Designing a minibinder against an Aeromicrobium DUF3052 domain-containing protein

The binder covers a patch of the Aeromicrobium DUF3052 domain-containing protein made up of a helix, a strand rich in threonine and serine, and a loop carrying positive charges.

Target sequence: MDAGKLGFGPDTVIQELGWDEDVDEELRVEIERVTGNNLVDGDHGDVVDGVIVWWRDKDGDLIDALVDALQDLAEGGSVWLFTPKVGRPGYVPGADVVEAAPIAGLSTTTTSSASDEWASTRLTAHKR

The starting design is a helical minibinder of 64 residues: SDDEIIAMLEDFVDFVRDFVNEILKYLSDDNLDIEVKKMLFSLVDLAEYILYVYKEMVKARRNQ

A model of the two together, with the target as the first chain:
Amino acid sequence: MDAGKLGFGPDTVIQELGWDEDVDEELRVEIERVTGNNLVDGDHGDVVDGVIVWWRDKDGDLIDALVDALQDLAEGGSVWLFTPKVGRPGYVPGADVVEAAPIAGLSTTTTSSASDEWASTRLTAHKR
Amino acid sequence: SDDEIIAMLEDFVDFVRDFVNEILKYLSDDNLDIEVKKMLFSLVDLAEYILYVYKEMVKARRNQ
């Protein structure tokens, strides 16, 4: 998998939310390789250039998770929402992501396959 | 024969994969109406399910 095709770039600091044992470790390593930085957790305490969120259908309220992802995100930064594909545990319908994003103040900019198990939806803040 | 049926299934799966790739291009268009995006995502999910079922069928056949 090429994290550059998902929109990750060099010299960026990426916060990771929603980690659990089911995450795609190869994708995490590739993101760190492309960005040149280790992923930081939710306790980082400083502004980040991007946020990745692993979210399964049992992880609570998607809108709340997206709002939380914006907490430390720099203006112009992106949220990458990783959700399990159909047929996999924790599957999230893509239509649910499209519906939730604008409510959280985000627009979808790129939808792609992050891996065999995970879909990626790149989200950016609405411009007003 | 079994081999002919499997070859036909593989051709169908390739078509479905190409269809998904085409729909994903449209989903990246910021100008699409939200209801259209939701419908396109639903089609992608159905197509992805076909691909998943095929992968599971292939795995089951190899393990018999």

All structures, and all judgments of whether binding rises, falls or holds, are computed rather than measured. Each mutant is made from the baseline, the best design so far, and compared with it. Mutations carry forward only when a mutant becomes the baseline. Residues belong to the binder unless assigned to the target.

1. What does A7E + S28G do to modelled affinity? Ala7, in the first helix, has no stable contact with the target, while loop residue Ser28 grazes target Thr109 and Thr110. No discernible effect is predicted, so the starting design remains the baseline. Glu7 also stays clear and Gly28 only brushes target Thr108 and Thr109, suggesting that neither position contributes much here.

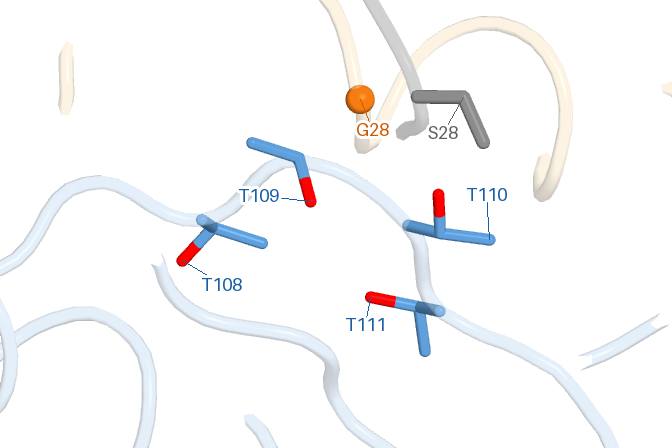
S28G beside target Thr108 to Thr111, with the old side chain in gray, the new residue in orange and target residues in blue. Dashes in these pictures mark polar contacts in a single prediction; the text follows the consensus of the predictions, so the two can differ.

2. Does K38L + D45K outperform the baseline? In the second helix, Lys38 rests against target Ala95 and Val98, while Asp45 hydrogen-bonds to target Tyr91 and the backbone of target Gly94. No, predicted binding is far weaker. The mutant cannot be placed reliably, so its contacts are unknown. Lysine cannot accept hydrogen bonds as aspartate does, a plausible cause, although Leu38 may contribute.

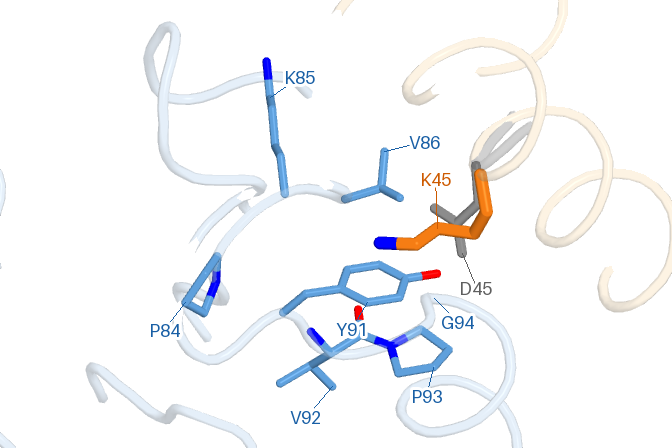
D45K laid onto the baseline pose, near target Lys85, Tyr91 and Gly94.

3. How does F41Y + D45W compare with the baseline? Phe41 lies against target Gly94, Val98 and Thr111, a helical turn from the hydrogen bonds of Asp45. The mutant is predicted to fall far short, and no dependable binding arrangement emerges. The added hydroxyl may suit the snug site poorly, and bulky tryptophan is unlikely to stand in for a small carboxylate.

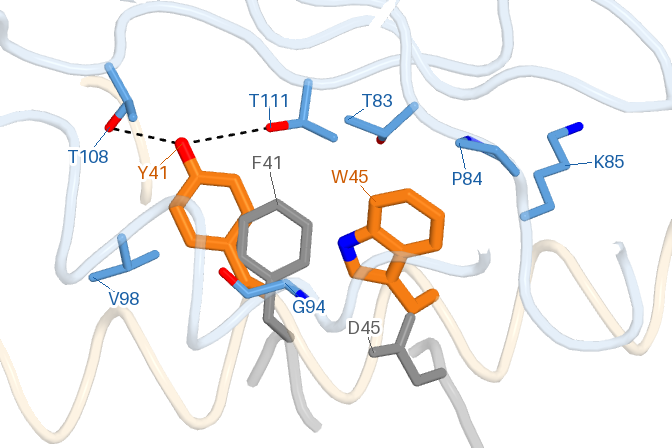
F41Y + D45W with target Lys85, Gly94, Val98 and Thr111.

4. Is D45F + E48Q expected to keep, gain or lose binding? Asp45 bonds to target Tyr91 and Gly94, whereas Glu48, further along the helix, only skims target Lys85 and Val86. A large loss is predicted. The mutant's position on the target is uncertain, but phenylalanine has no polar side-chain atoms, so losing the Asp45 hydrogen bonds is again a reasonable explanation.

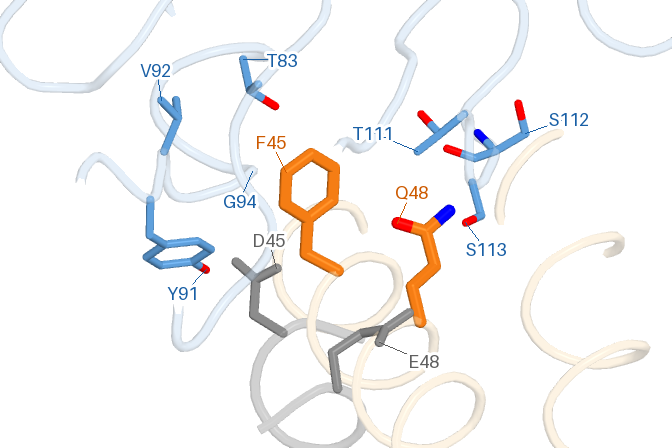
D45F + E48Q with target Tyr91, Gly94 and Thr111 to Ser113.

5. What effect is D45K + E48D expected to have on affinity? It replaces the partner of target Tyr91 and Gly94 and shortens the acid near target Lys85. Computed affinity drops sharply, with no trustworthy pose to inspect. Since position 48 keeps its charge, suspicion falls on the charge reversal at 45, close to the target's positive loop.

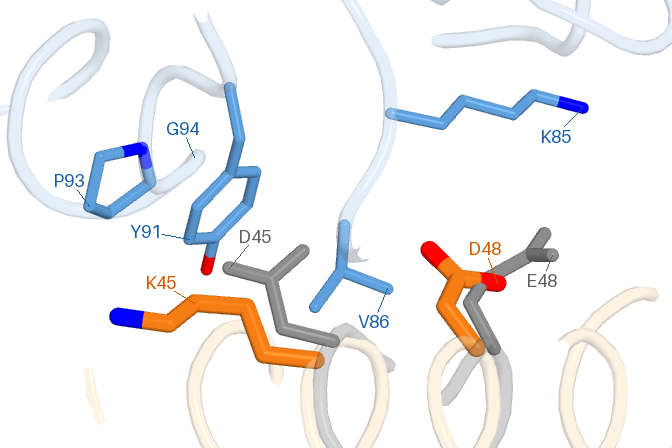
D45K + E48D laid onto the baseline pose, near target Lys85, Val86, Tyr91 and Gly94.

6. Is N31E + K55R predicted to bind better than the baseline? Asn31, at the start of the second helix, makes no lasting contact; Lys55 forms a salt bridge with target Asp116 and sits near target Arg88. No, computed performance is on par. Arg55 keeps both the bridge and the like-charged neighbor, probably preserving the electrostatic balance. Glu48 also settles against target Lys85, without evident benefit.

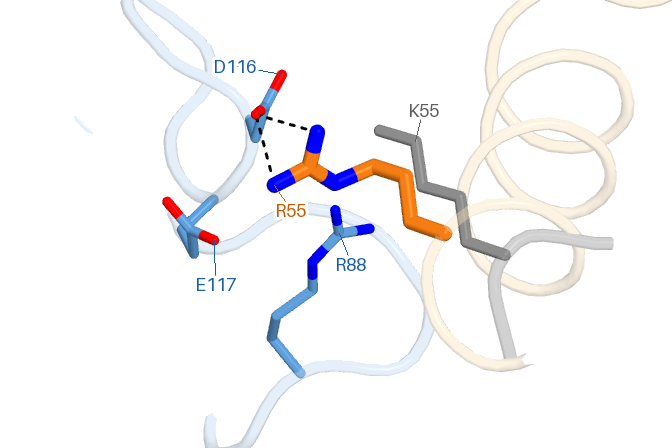
K55R with target Arg88, Asp116 and Glu117.

7. How does V13A + S42N measure up to the baseline? Val13, in the first helix, lies outside the interface, and Ser42, in the second, just reaches target Ala95. Modelled affinity matches the baseline closely. Ala13 stays out of contact and Asn42 remains marginal, so both sites appear to tolerate modest changes.

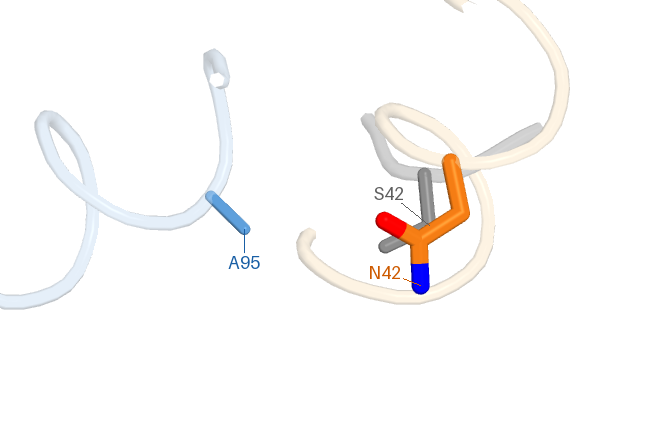
S42N beside target Ala95.

8. Should V13S + K55R be expected to keep, gain or lose binding? Val13 has no regular target partner, and Lys55 pairs with target Asp116. The mutant is predicted to keep its binding. Arg55 stays near target Arg88 but lacks the salt bridge this time, while Glu48 again meets target Lys85. Similar outcomes with and without the bridge suggest that it matters little.

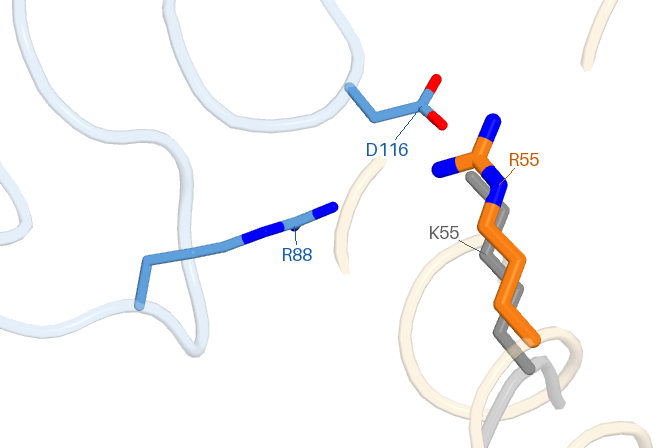
K55R with target Arg88 and Asp116.

9. How does F41D + K55R affect computed affinity? Phe41 covers target Gly94, Val98 and Thr111, and Lys55 bridges to target Asp116. Predicted affinity falls steeply, and the binder finds no convincing placement. K55R is tolerated in mutants 6 and 8, which points to Asp41. Burying a charge where a nonpolar ring sits probably costs too much in lost hydration.

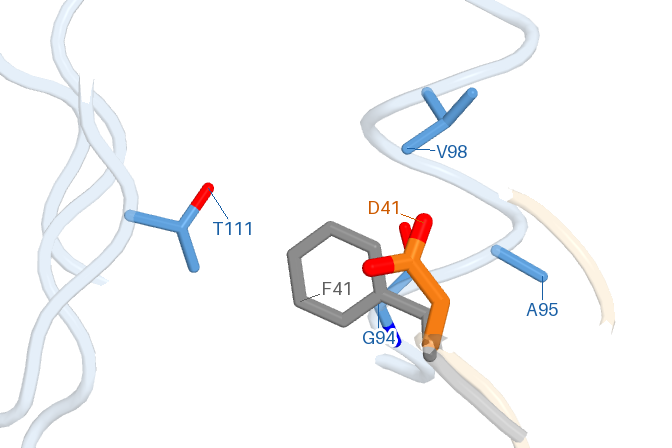
F41D laid onto the baseline pose, among target Gly94, Ala95, Val98 and Thr111.

10. Is F41I + E48D an improvement on the baseline? It exchanges the ring over target Gly94, Val98 and Thr111 and shortens the acid bordering target Lys85 and Val86. No, the two are predicted to bind about equally. Ile41 contacts target Gly94, Ala95 and Thr111, while Asp48 stays peripheral. In this pose, a branched hydrophobic side chain seems an adequate substitute for the ring.

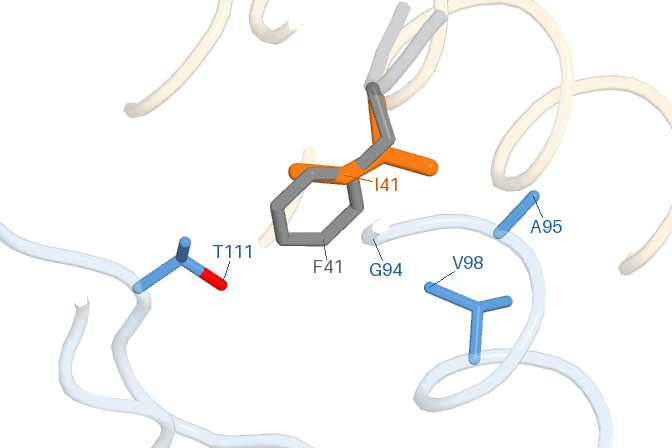
F41I among target Gly94, Ala95, Val98 and Thr111.

11. Where does N31P + I34P stand against the baseline? Both sites lie early in the second helix, where Asn31 has no steady partner and Ile34 lightly touches target Val98, Glu99 and Pro102. The mutant is predicted to bind far better and becomes the baseline. The prolines themselves make almost no contact, but the pose shifts, and Arg17 in the first helix now hydrogen-bonds to target Thr111 and the backbone of target Ser112, despite approaching positive target Lys85. Proline restricts the backbone and may reshape the start of the helix, although neither mutation is tested alone.

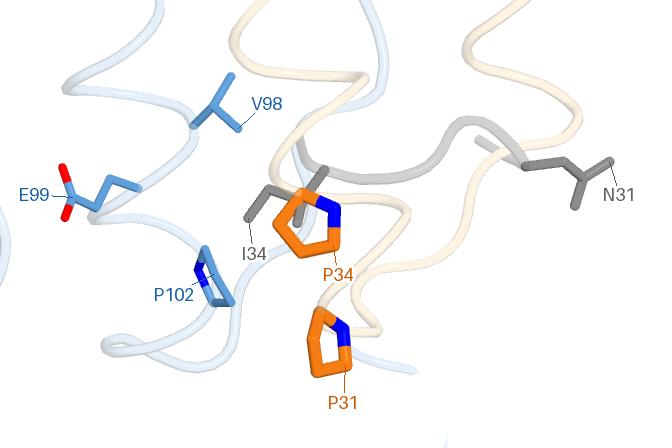
N31P + I34P with target Val98, Glu99 and Pro102.

12. Is R17T + Y52M predicted to keep, gain or lose binding? Arg17 lies along target Thr111 to Ser113; Tyr52, in the second helix, leans on target Gly87 and Arg88 and hydrogen-bonds to that glycine's backbone. A heavy loss is expected. Thr17 loses touch with the target, and Met52 keeps the packing without the bond. The binder shifts, bringing Leu24 and Ser28 onto the target strand as Val20 and Asn21 lose their contacts. Shorter reach at 17 and the missing hydroxyl at 52 may both matter.

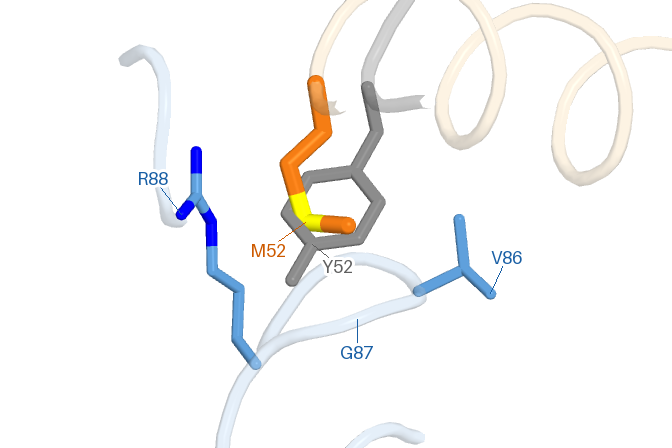
Y52M beside target Val86, Gly87 and Arg88.

13. What happens to predicted affinity with D45E + E48Y? Asp45 bonds to target Tyr91 and Gly94, and in this baseline Glu48 forms a salt bridge with target Lys85. Computed affinity decreases greatly. Glu45 retains the hydrogen bonds, while Tyr48 trades the bridge for bonds to the backbone of target Ser112 and Ser113. Arg17 loses its bonds to that strand, perhaps displaced by the tyrosine. Gains elsewhere, including a bridge from Lys38 to target Glu99, apparently cannot compensate.

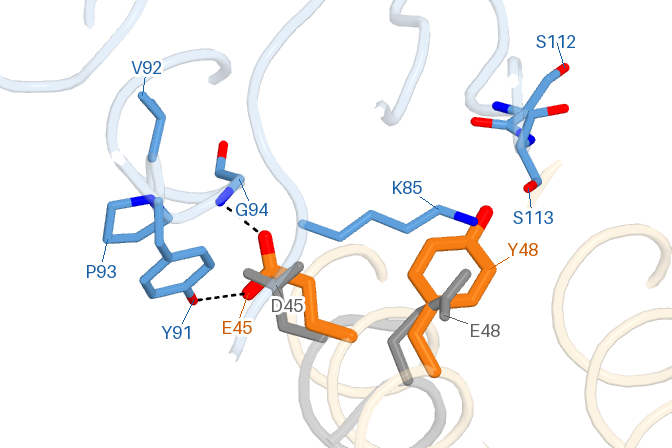
D45E + E48Y with target Lys85, Tyr91, Gly94, Ser112 and Ser113.

14. Does F41M + E48T surpass the baseline? Phe41 now nestles among target Gly94, Val98, Thr111 and Thr121, and Glu48 pairs with target Lys85. No, it is predicted to underperform by a wide margin. Met41 reaches only target Gly94 and Thr111, Thr48 meets target Val86 instead of the lysine, and Arg17 loses its hydrogen bonds. Thinner packing and the lost charge pair could each be responsible.

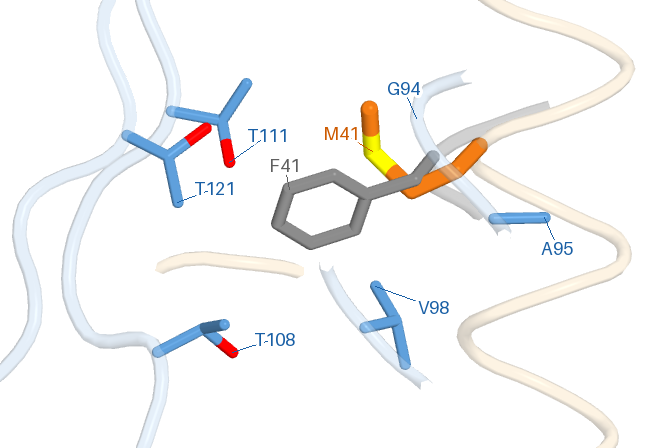
F41M among target Gly94, Val98, Thr111 and Thr121.

15. How does R17Y + P34I compare in modelled affinity? Arg17 bonds to the target strand but sits near like-charged target Lys85, and Pro34 only grazes target Val98. The mutant is predicted to outperform the baseline and replaces it. Tyr17 lies against target Thr111, Ser112 and Ser113, and the restored Ile34 against target Val98 and Pro102. Leu24 gains target Thr110 and Lys38 bridges to target Glu99, though Val20 leaves target Thr111. Reduced repulsion and fuller packing are both plausible contributors.

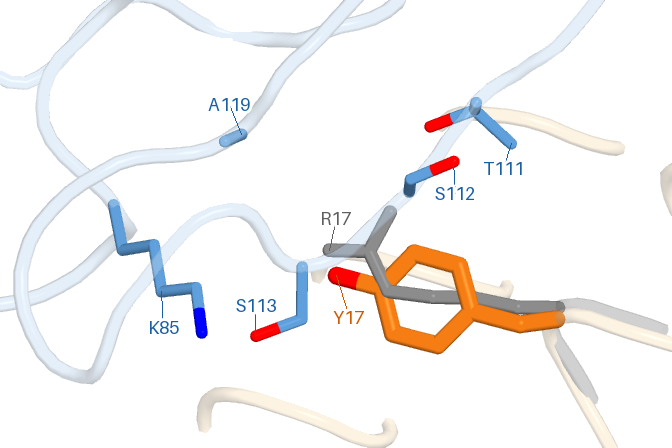
R17Y with target Lys85 and Thr111 to Ser113.

16. Is N21L + K37Y expected to keep, gain or lose binding? Asn21, in the first helix, touches target Thr110 and bonds to the backbone of target Thr111; Lys37, in the second, touches target Val98 and bonds to target Thr108. The mutant is predicted to lose a great deal. Leu21 and Tyr37 still meet target Thr110 and Val98, respectively, but the hydrogen bonds vanish, and Leu24 and Phe41 lose some packing. This strand seems to need well-placed polar partners.

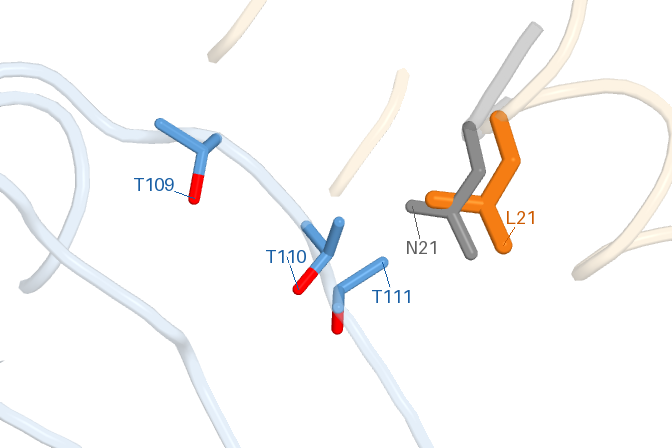
N21L beside target Thr109, Thr110 and Thr111.

17. How is L24F + Y52Q predicted to change affinity? Leu24, in the first helix, sits against target Thr110, while Tyr52 holds target Gly87 and Arg88. Modelled affinity is much lower. Phe24 merely skims target Thr108 and Thr109, and Gln52 scarcely reaches the target loop. Phenylalanine may fit the leucine site poorly, and glutamine, though polar, apparently replaces neither the tyrosine's packing nor its bond.

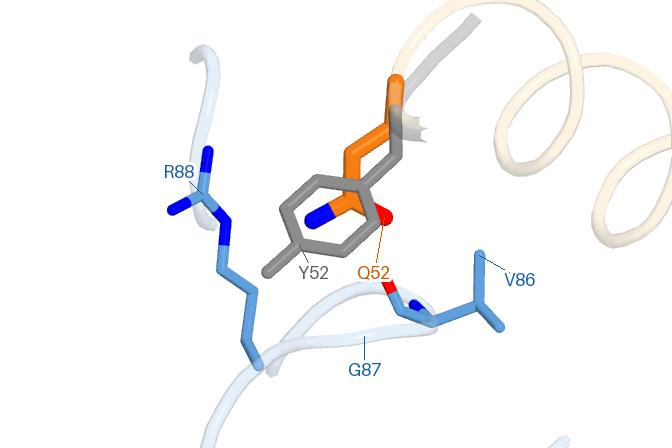
Y52Q beside target Val86, Gly87 and Arg88.

18. Does N21H + Y52T beat the baseline? Asn21 and Tyr52 bond to the target backbone at Thr111 and Gly87, respectively. No, it is predicted to bind less well. His21 bonds to target Thr110 instead, and Thr52 only brushes target Val86. Threonine is probably too short to span the gap, and the histidine's new bond does not appear to offset the losses.

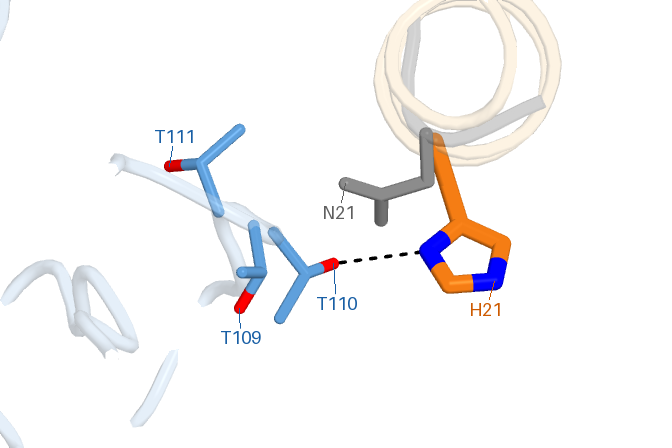
N21H beside target Thr109, Thr110 and Thr111.

The best design overall is mutant 15, which differs from the start by R17Y + N31P and is predicted to bind far better, with a confidently modelled interface.

Final sequence: SDDEIIAMLEDFVDFVYDFVNEILKYLSDDPLDIEVKKMLFSLVDLAEYILYVYKEMVKARRNQ

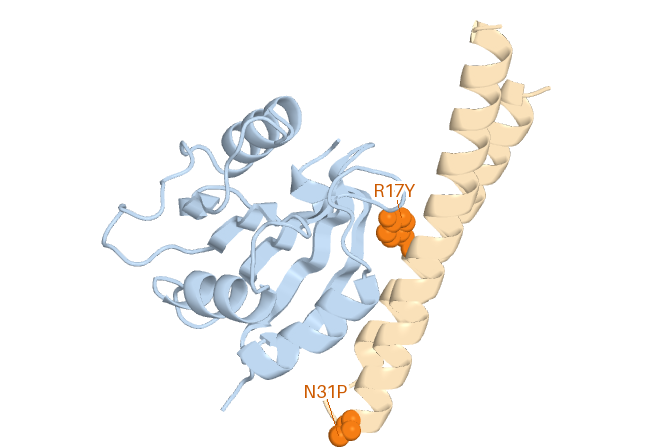
The final complex, with the target in pale blue, the binder in pale orange and the side chains changed by R17Y + N31P as orange spheres.

Against this target, the predictions favor a binder that engages with both helices. Along the second, they favor a hydrophobic side chain at 41, with phenylalanine the safest choice, and aspartate at 45 for target Tyr91 and Gly94. They also favor glutamate at 48 opposite target Lys85, and tyrosine at 52 to pack and hydrogen-bond at target Gly87. Ile34, Lys37 and Lys38 surround target Val98, with Lys37 also bonding to target Thr108.

Along the first helix, the predictions favor a large side chain such as tyrosine at 17, asparagine at 21 and leucine at 24, all facing the target strand. Proline at 31 may help indirectly by setting the pose, whereas proline at 34 is dispensable. Positions 7, 13, 28, 42 and 55 tolerate the changes tried in the starting pose.

The predictions disfavor an acid at 41, a positive or aromatic residue at 45, an uncharged residue at 48, and replacements that give up hydrogen bonds to the target backbone at 21, 37 or 52. Because the mutations come in pairs, each preference for a single position remains an inference.